User: The target is Sigma-70 region 2, from Actinomycetes.

Target sequence: MGDLDEAASVFTGVRPRLFGIAYRMLGSASEADGLLQDVWLRWQATDRSVVDNPGAFLATTTTRLAIDELRSARARRETYVGPWLRSRSTPARTRSWVPSAGRRWNSRS

Starting minibinder: MLTLEEIYKKNNKKLSDFVKENMPELAEKFKEMFDEDFDESLSSFDVLIKLLLKVAKIYELIEDKKVEKKLKKILYKIVKDFFELEQ

Structure prediction before any mutation:
């Protein structure tokens, strides 16, 4: 199995969790998919031989990129609406998310 | 092996202590966020997201790269705790 094939196998195995994190933080399936494409590119560029917990590494990377996206979006608008209530929710079908509005960052309590 | 509640309380305290030590002028601003009790009705994934959003709120107010680096280390430890819980 080639090195890239192994990297893809690891990423695919944890992708549902990565998507869940990205979607819950950004509130948009489209943005979550875009963020995960960025995570995949970074995973390909990573020296994976020194990564002892690929799942934790990828989830951390996903979280950091999502935080950066939230920070960037706030800077563009100059107004902070709350860490996750900046809703871009659409009534779109997603694998693991139901769009919602509320005071909390997650209405699935 | 730690329970979900113990992992939440450990990491919530770690973030609270981080703010008091590195951003003391903001400690009162975040007090209510860290006083939040463990919610037994939440899944482990929901608890993880709750902690990650607290990290996000703190991260947005950091101006010092050394402090930012410390928070990134805490973030990794939080994520790792939850991945180990699932094992």
């Amino acid at each position: 199995m080639g090195d890239l094939d192994e990297a893809a196998s690891v990423f695919t195995g944890v992708r549902p969790r990565l998507f869940g994190i990205a979607y819950r933080m950004l509130g948009s399936a489209s943005e979550a998919d875009g963020l995960l494409q960025d995570v995949w590119l970074r995973w390909q560029a990573t020296d994976r031989s020194v990564v002892d917990n690929p799942g934790a590494f990828l989830a951390t990377t996903t979280t950091r990129l999502a935080i950066d996206e939230l920070r960037s979006a706030r800077a563009r608008r100059e107004t902070y609406v709350g860490p996750w209530l900046r809703s871009r929710s659409t009534p779109a079908r997603t694998r693991s998310w139901v769009p919602s509005a509320g005071r909390r960052w997650n209405s699935r309590s | 092996m730690l329970t979900l509640e113990e992992i939440y309380k450990k990491n919530n305290k770690k973030l609270s202590d981080f703010v008091k030590e590195n951003m003391p002028e903001l400690a009162e601003k975040f007090k209510e966020m860290f006083d939040e009790d463990f919610d037994e009705s939440l899944s482990s994934f929901d608890v993880l997201i709750k902690l990650l959003l607290k990290v996000a709120k703190i991260y947005e107010l950091i101006e010092d790269k050394k402090v930012e680096k410390k928070l990134k280390k805490i973030l990794y430890k939080i994520v790792k705790d939850f991945f180990e819980l699932e094992q």

Model: All structures and binding outcomes here are computed predictions, not experimental measurements.

User: In the starting binder, L53 rests against target M25, while F18 and L48 make no lasting contact. Which way, if any, would F18L/L48E/L53K move binding?

Model: Upward, in the prediction, so this candidate becomes the parent for further changes. E48 forms a salt bridge with target R17, K53 grazes target R24, and L18 stays off the interface. Binder F83 loses target A59. The new charge pair may help, but no change is tested alone.

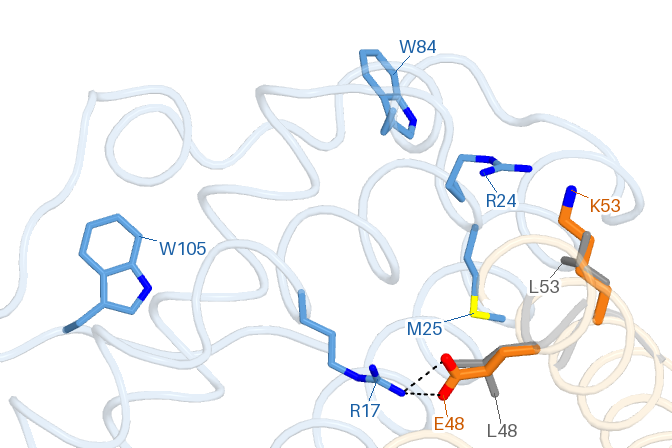
L53K and L48E, with old side chains gray and new ones orange, near target R17, R24 and M25 in blue. Here and below, any dashes link polar atoms that lie close in one sampled model; some don't hold up in repeat predictions, and the text doesn't count them.

User: Binder K53 and F82 only brush target R24 and R17, respectively. If the parent acquires K53Y/F82L, where does binding go?

Model: Sharply downward, most likely, so the parent stays. No reliable pose emerges, leaving no contacts to explain why two peripheral changes cost so much.

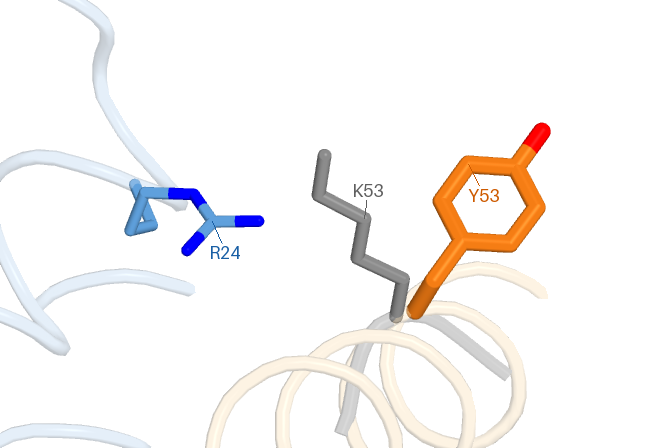
K53Y laid onto the parent's pose, beside target R24.

User: Binder D46 and E86 form salt bridges with target R24 and R17, and Y59 lies against target I67 and R71. Is D46L/Y59R/E86D a gain, a loss or neutral?

Model: A large predicted loss, with no dependable placement of the binder. Removing one acid, shortening another and adding an arginine plausibly suits this arginine-rich surface poorly.

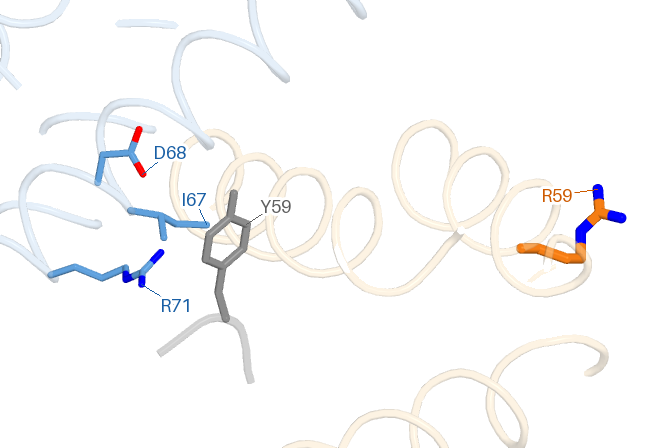
Y59R laid onto the parent's pose, with target I67, D68 and R71.

User: Binder Y76 covers target A56 and T60, while E86 pairs with target R17. In what direction would Y76S/E86Y take binding?

Model: Far downward, as modelled. S76 hydrogen-bonds to target R64, Y86 leans on target R17, and binder L75 loses target T60. The new contacts apparently cannot replace the ring at 76 and the salt bridge, though their separate costs are unknown.

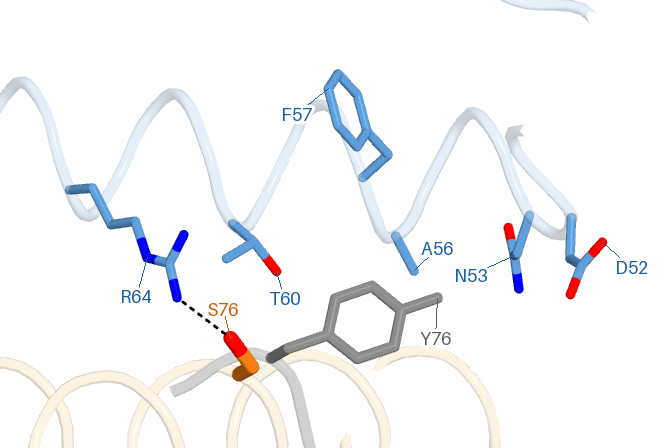
Y76S with target A56, T60 and R64.

User: Binder K72 sits against target R64, positive beside positive. Suppose the parent takes K72D?

Model: Binding most likely rises, and this becomes the parent. D72 forms a salt bridge with target R64, which also gains a bridge to binder E68 and contact with binder Y59. This single change probably works by turning repulsion into attraction.

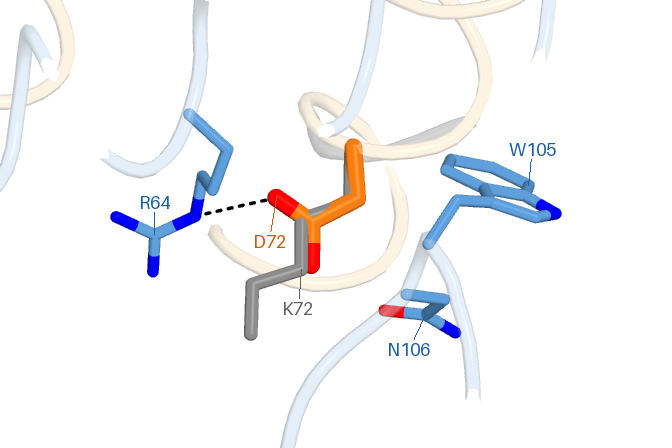
K72D with target R64, W105 and N106.

User: Binder V79 touches target A56 and A59, and L85 has no regular partner. How would you label V79N/L85F?

Model: A predicted gain, and both changes carry forward. N79 keeps target A59 and adds a hydrogen bond to target T60, while F85 remains off the interface. Pairing an amide with the threonine is a plausible benefit, although F85 may contribute indirectly.

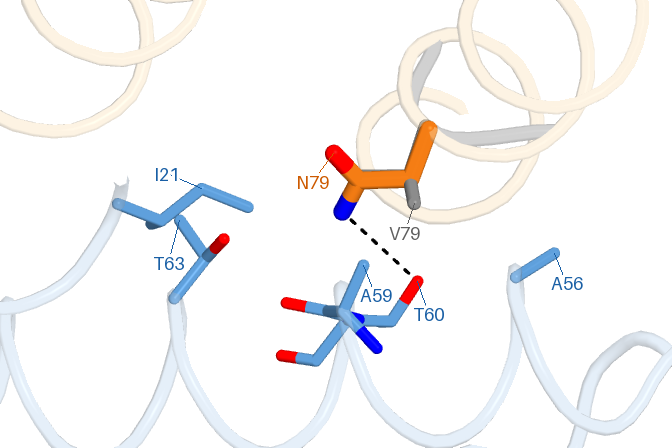
V79N with target A56, A59 and T60, the old binder laid onto the new pose.

User: Binder L52 contacts target I21 and T63, Y76 spans target A56, T60, A101 and G102, and N79 meets target A59 and T60. Which way would L52V/Y76H/N79F move binding?

Model: In no clear direction, by prediction, so the parent stays. V52 only skims target M25 and T63, and H76 keeps just target A56, but F79 reaches target I21, A56, A59, T60 and T63. Its broader packing may offset what the two smaller residues give up.

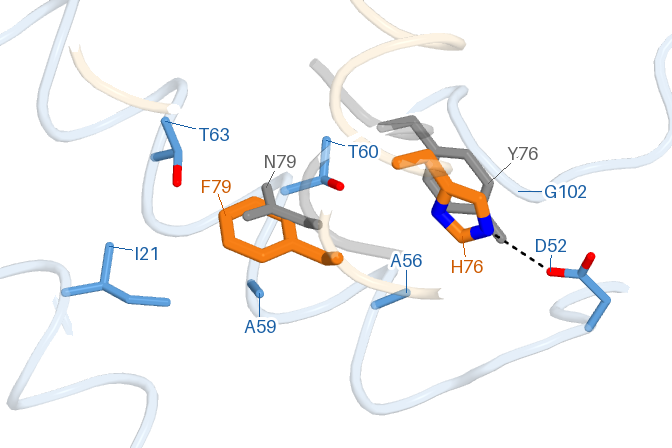
Y76H and N79F with target I21, A56, A59, T60 and T63.

User: Binder L52 lies on target I21 and T63, and L75 on target T60 and T63. What if the parent acquires L52I/L75F?

Model: Binding is expected to fall steeply. Both residues keep their partners and F75 adds target R64, while binder Y76 loses target A101. The contacts hardly explain such a drop; the bulky ring or the differently branched isoleucine may fit poorly.

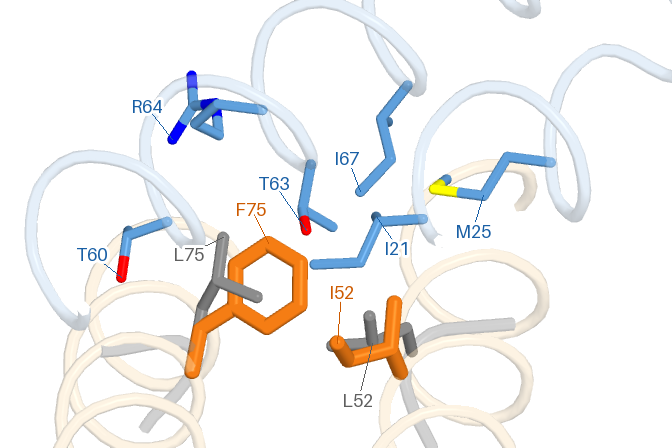
L75F and L52I with target I21, T60, T63 and R64.

User: Is L75T alone, replacing that same leucine on target T60 and T63, a gain, a loss or neutral?

Model: Neutral in the prediction, and it is not kept. T75 holds only target T63, to which binder N79 gains a hydrogen bond. A smaller side chain seems tolerable here, perhaps because that bond compensates.

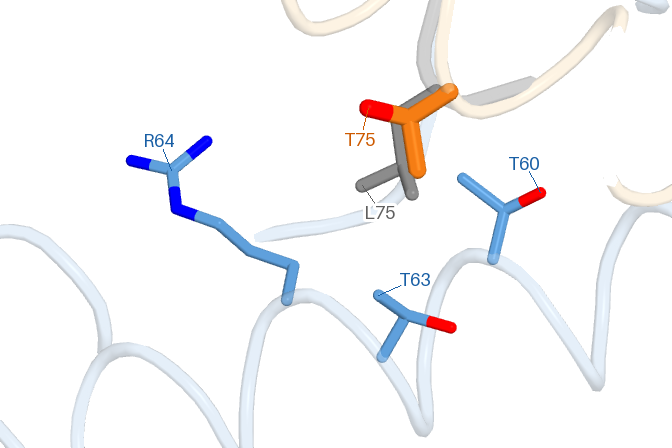
L75T with target T60, T63 and R64.

User: Binder D72 pairs with target R64 and touches target W97, Y76 covers target A56, T60, A101 and G102, and E86 now only grazes target R17. Where would D72V/Y76T/E86Q send binding?

Model: Far downward, as computed. V72 rests on target R64 without a charge pair, T76 scarcely reaches target T60, and Q86 hydrogen-bonds to target R17. The pose shifts, and binder F45 leaves target G20 and I21. Losing both acid and ring probably loosens the wider interface.

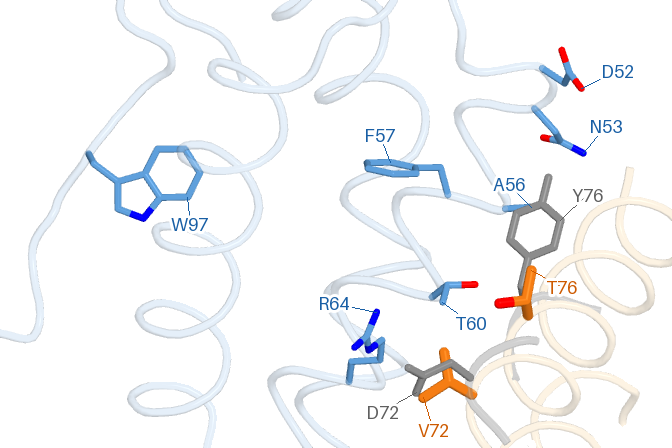
Y76T and D72V with target A56, T60, R64 and W97.

User: Binder I49 sits against target I21 and R24, and Y76 has the same four partners. If the parent takes I49R/Y76W, what follows?

Model: Most likely a large drop in binding. R49 touches only target R24, which loses its bridge to binder D46, and binder F45 leaves target G20 and I21. W76 meets target N53, A56, G102 and W105. Charge repulsion at 49, extra bulk at 76, or both could be responsible.

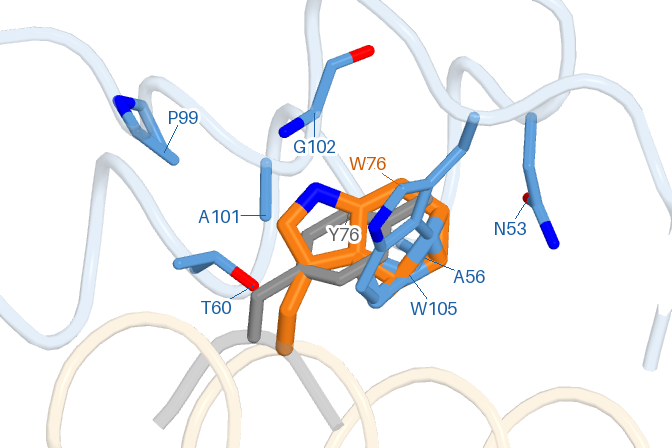
Y76W with target N53, A56, T60, G102 and W105.

User: Alongside Y76 on that patch, binder N79 meets target A59 and T60, and F83 meets target V14, N53 and G55. What label fits Y76T/N79R/F83Y?

Model: A large predicted loss. The binder docks differently, with T76 hydrogen-bonded to target R24, R79 against target M25 and L70, and Y83 without a steady partner. Replacing three residues along one helix face probably destroys the original fit.

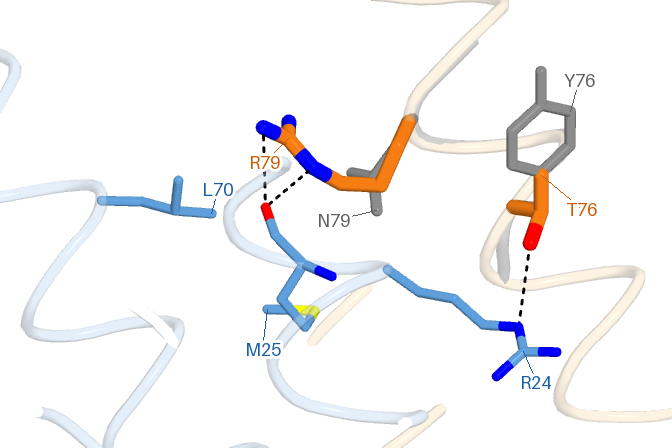
N79R and Y76T with target R24, M25 and L70, the old binder laid onto the new pose.

User: Binder F82 brushes target R17, and F83 rests on target V14, N53 and G55. Would F82I/F83R move binding either way?

Model: It is predicted to stay put, and the parent stands. I82 still brushes target R17, while R83 lies on target G55 and A56, near the like charge of R17. Binder F45 loses target I21, but D72 gains a hydrogen bond to target W97. Arginine's long chain may replace some of the ring's packing.

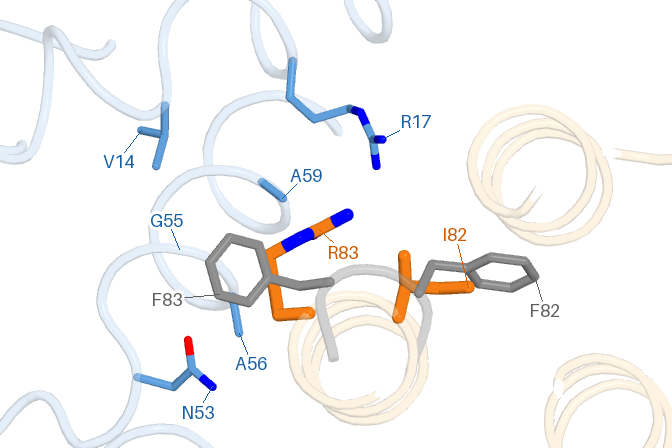
F83R and F82I with target V14, R17, G55 and A56.

User: Suppose the only change is Y76D, replacing the ring on target A56, T60, A101 and G102. Which way does binding go?

Model: Downward, most likely. D76 hydrogen-bonds to target T60 but gives up the packing, and binder D72 loses target W97. This isolates position 76 and suggests that broad aromatic contact is worth more than one polar bond.

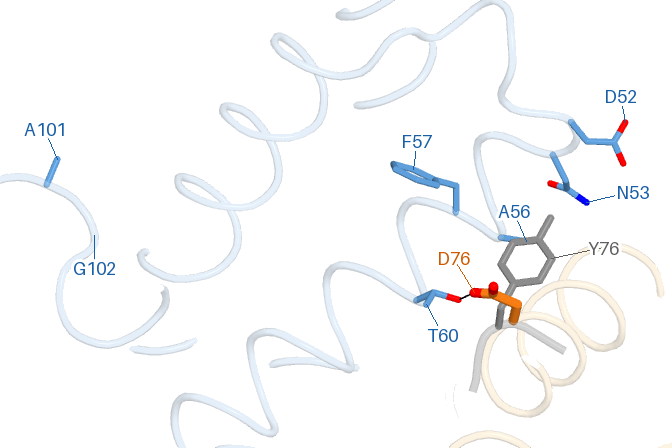
Y76D with target A56, T60, A101 and G102.

User: Binder E48 bridges to target R17, while E63, in a binder loop, has no lasting contact. Is E48V/E63A a gain, a loss or neutral?

Model: Neutral, as modelled, so neither is kept. V48 hardly reaches target R17, and A63 remains off the interface. The salt bridge at 48 therefore looks dispensable in this setting.

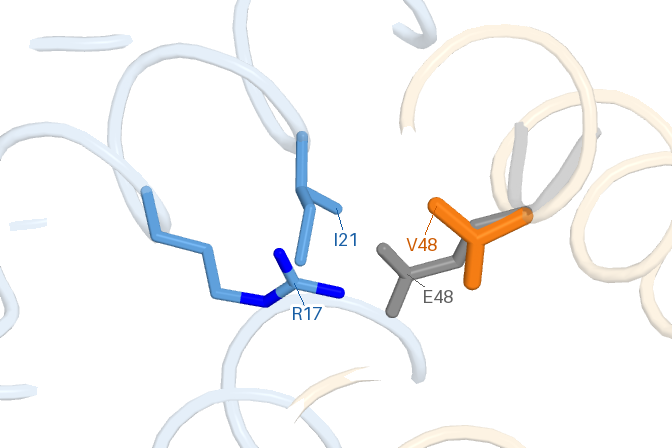
E48V with target R17 and I21.

User: Binder E48 and D72 pair with target R17 and R64, and N79 hydrogen-bonds to target T60. In what direction would E48L/D72K/N79V move binding?

Model: Steeply downward, by prediction. With these starting residues restored, L48 grazes target I21, V79 touches target A56 and A59, and K72 again brings positive charge to target R64. Binder E68 loses its bridge too. Renewed repulsion probably contributes, given the result for K72D alone.

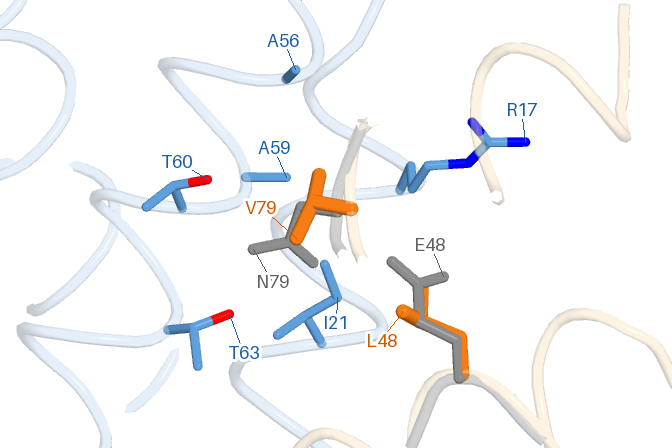
N79V and E48L with target R17, I21, A56, A59 and T60.

User: The binder's own A56 touches target I67, L75 lies on target T60 and T63, and E86 skims target R17. What if the parent acquires A56V/L75K/E86W?

Model: Binding most likely falls a long way. No trustworthy pose is found, so contacts offer no explanation. A lysine near target R64 or crowding by the larger residues are possibilities.

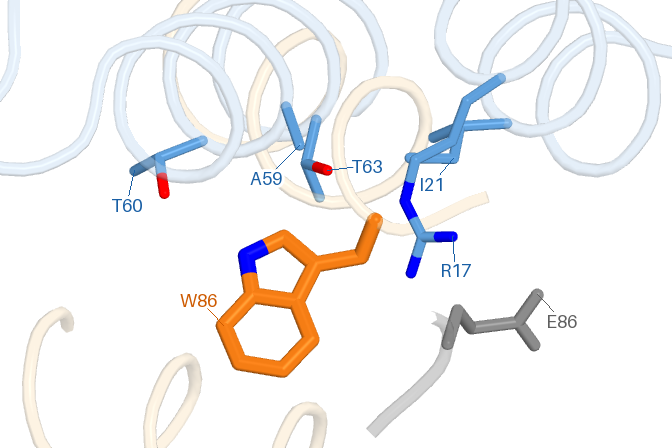
E86W laid onto the parent's pose, with target R17, I21 and A59.

User: Binder N79 meets target A59 and T60, and K80 leans on target A56. How would you label N79H/K80E?

Model: Neutral in the prediction, so the parent remains. H79 contacts target A56, A59 and T60, and hydrogen-bonds to target T63 and the backbone of A59. E80 makes only glancing contacts. Histidine seems able to fill a role like asparagine's.

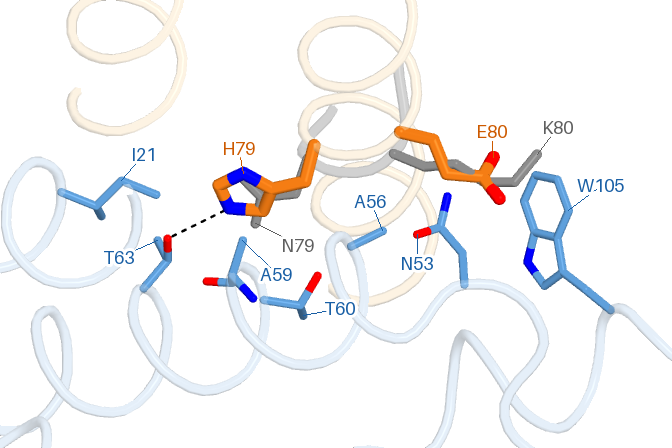
N79H and K80E with target A56, A59, T60 and T63.

User: Which design comes out best overall?

Model: The one carrying F18L/L48E/L53K/K72D/V79N/L85F. It is predicted to bind far better than the start, with a confidently modelled interface.

Its sequence: MLTLEEIYKKNNKKLSDLVKENMPELAEKFKEMFDEDFDESLSSFDVEIKLLKKVAKIYELIEDKKVEKKLDKILYKINKDFFEFEQ

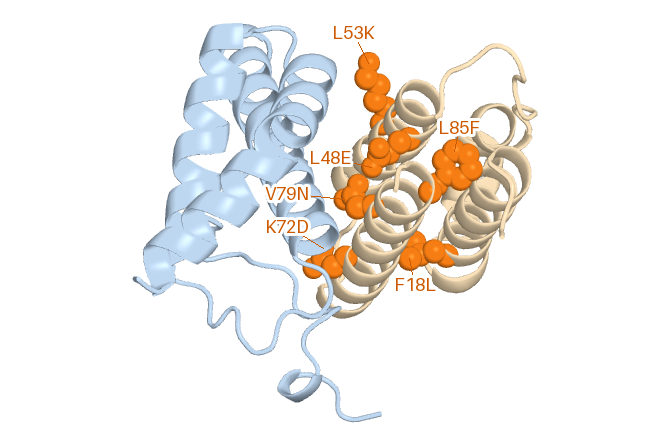
The whole final complex, with the target pale blue, the binder pale orange and side chains that differ from the start as orange spheres.

User: What does this target want from a binder?

Model: The predictions favor two helices that combine snug packing with acids facing the target's arginines. The clearest case is binder D72, joined by E68, opposite target R64. Binder D46 pairs with target R24, while the bridge from E48 to target R17 appears optional.

On the binder's third helix, F45, I49 and L52 supply hydrophobic contact around target I21, and binder A56 and Y59 cover target I67. On the fourth, the predictions favor tyrosine at 76, spanning target A56, T60, A101 and G102, and leucine or threonine at 75. Asparagine suits 79, with histidine or phenylalanine tolerated alongside other changes, and 83 accepts phenylalanine or, together with F82I, arginine.

They disfavor lysine at 72 and small polar residues at 76. Combinations that put positive charge at binder 49, 59 or 75, add bulk at 75 or 76, or remove the acid at 46 also fare poorly, as does K53Y/F82L, though none of those changes is assessed alone.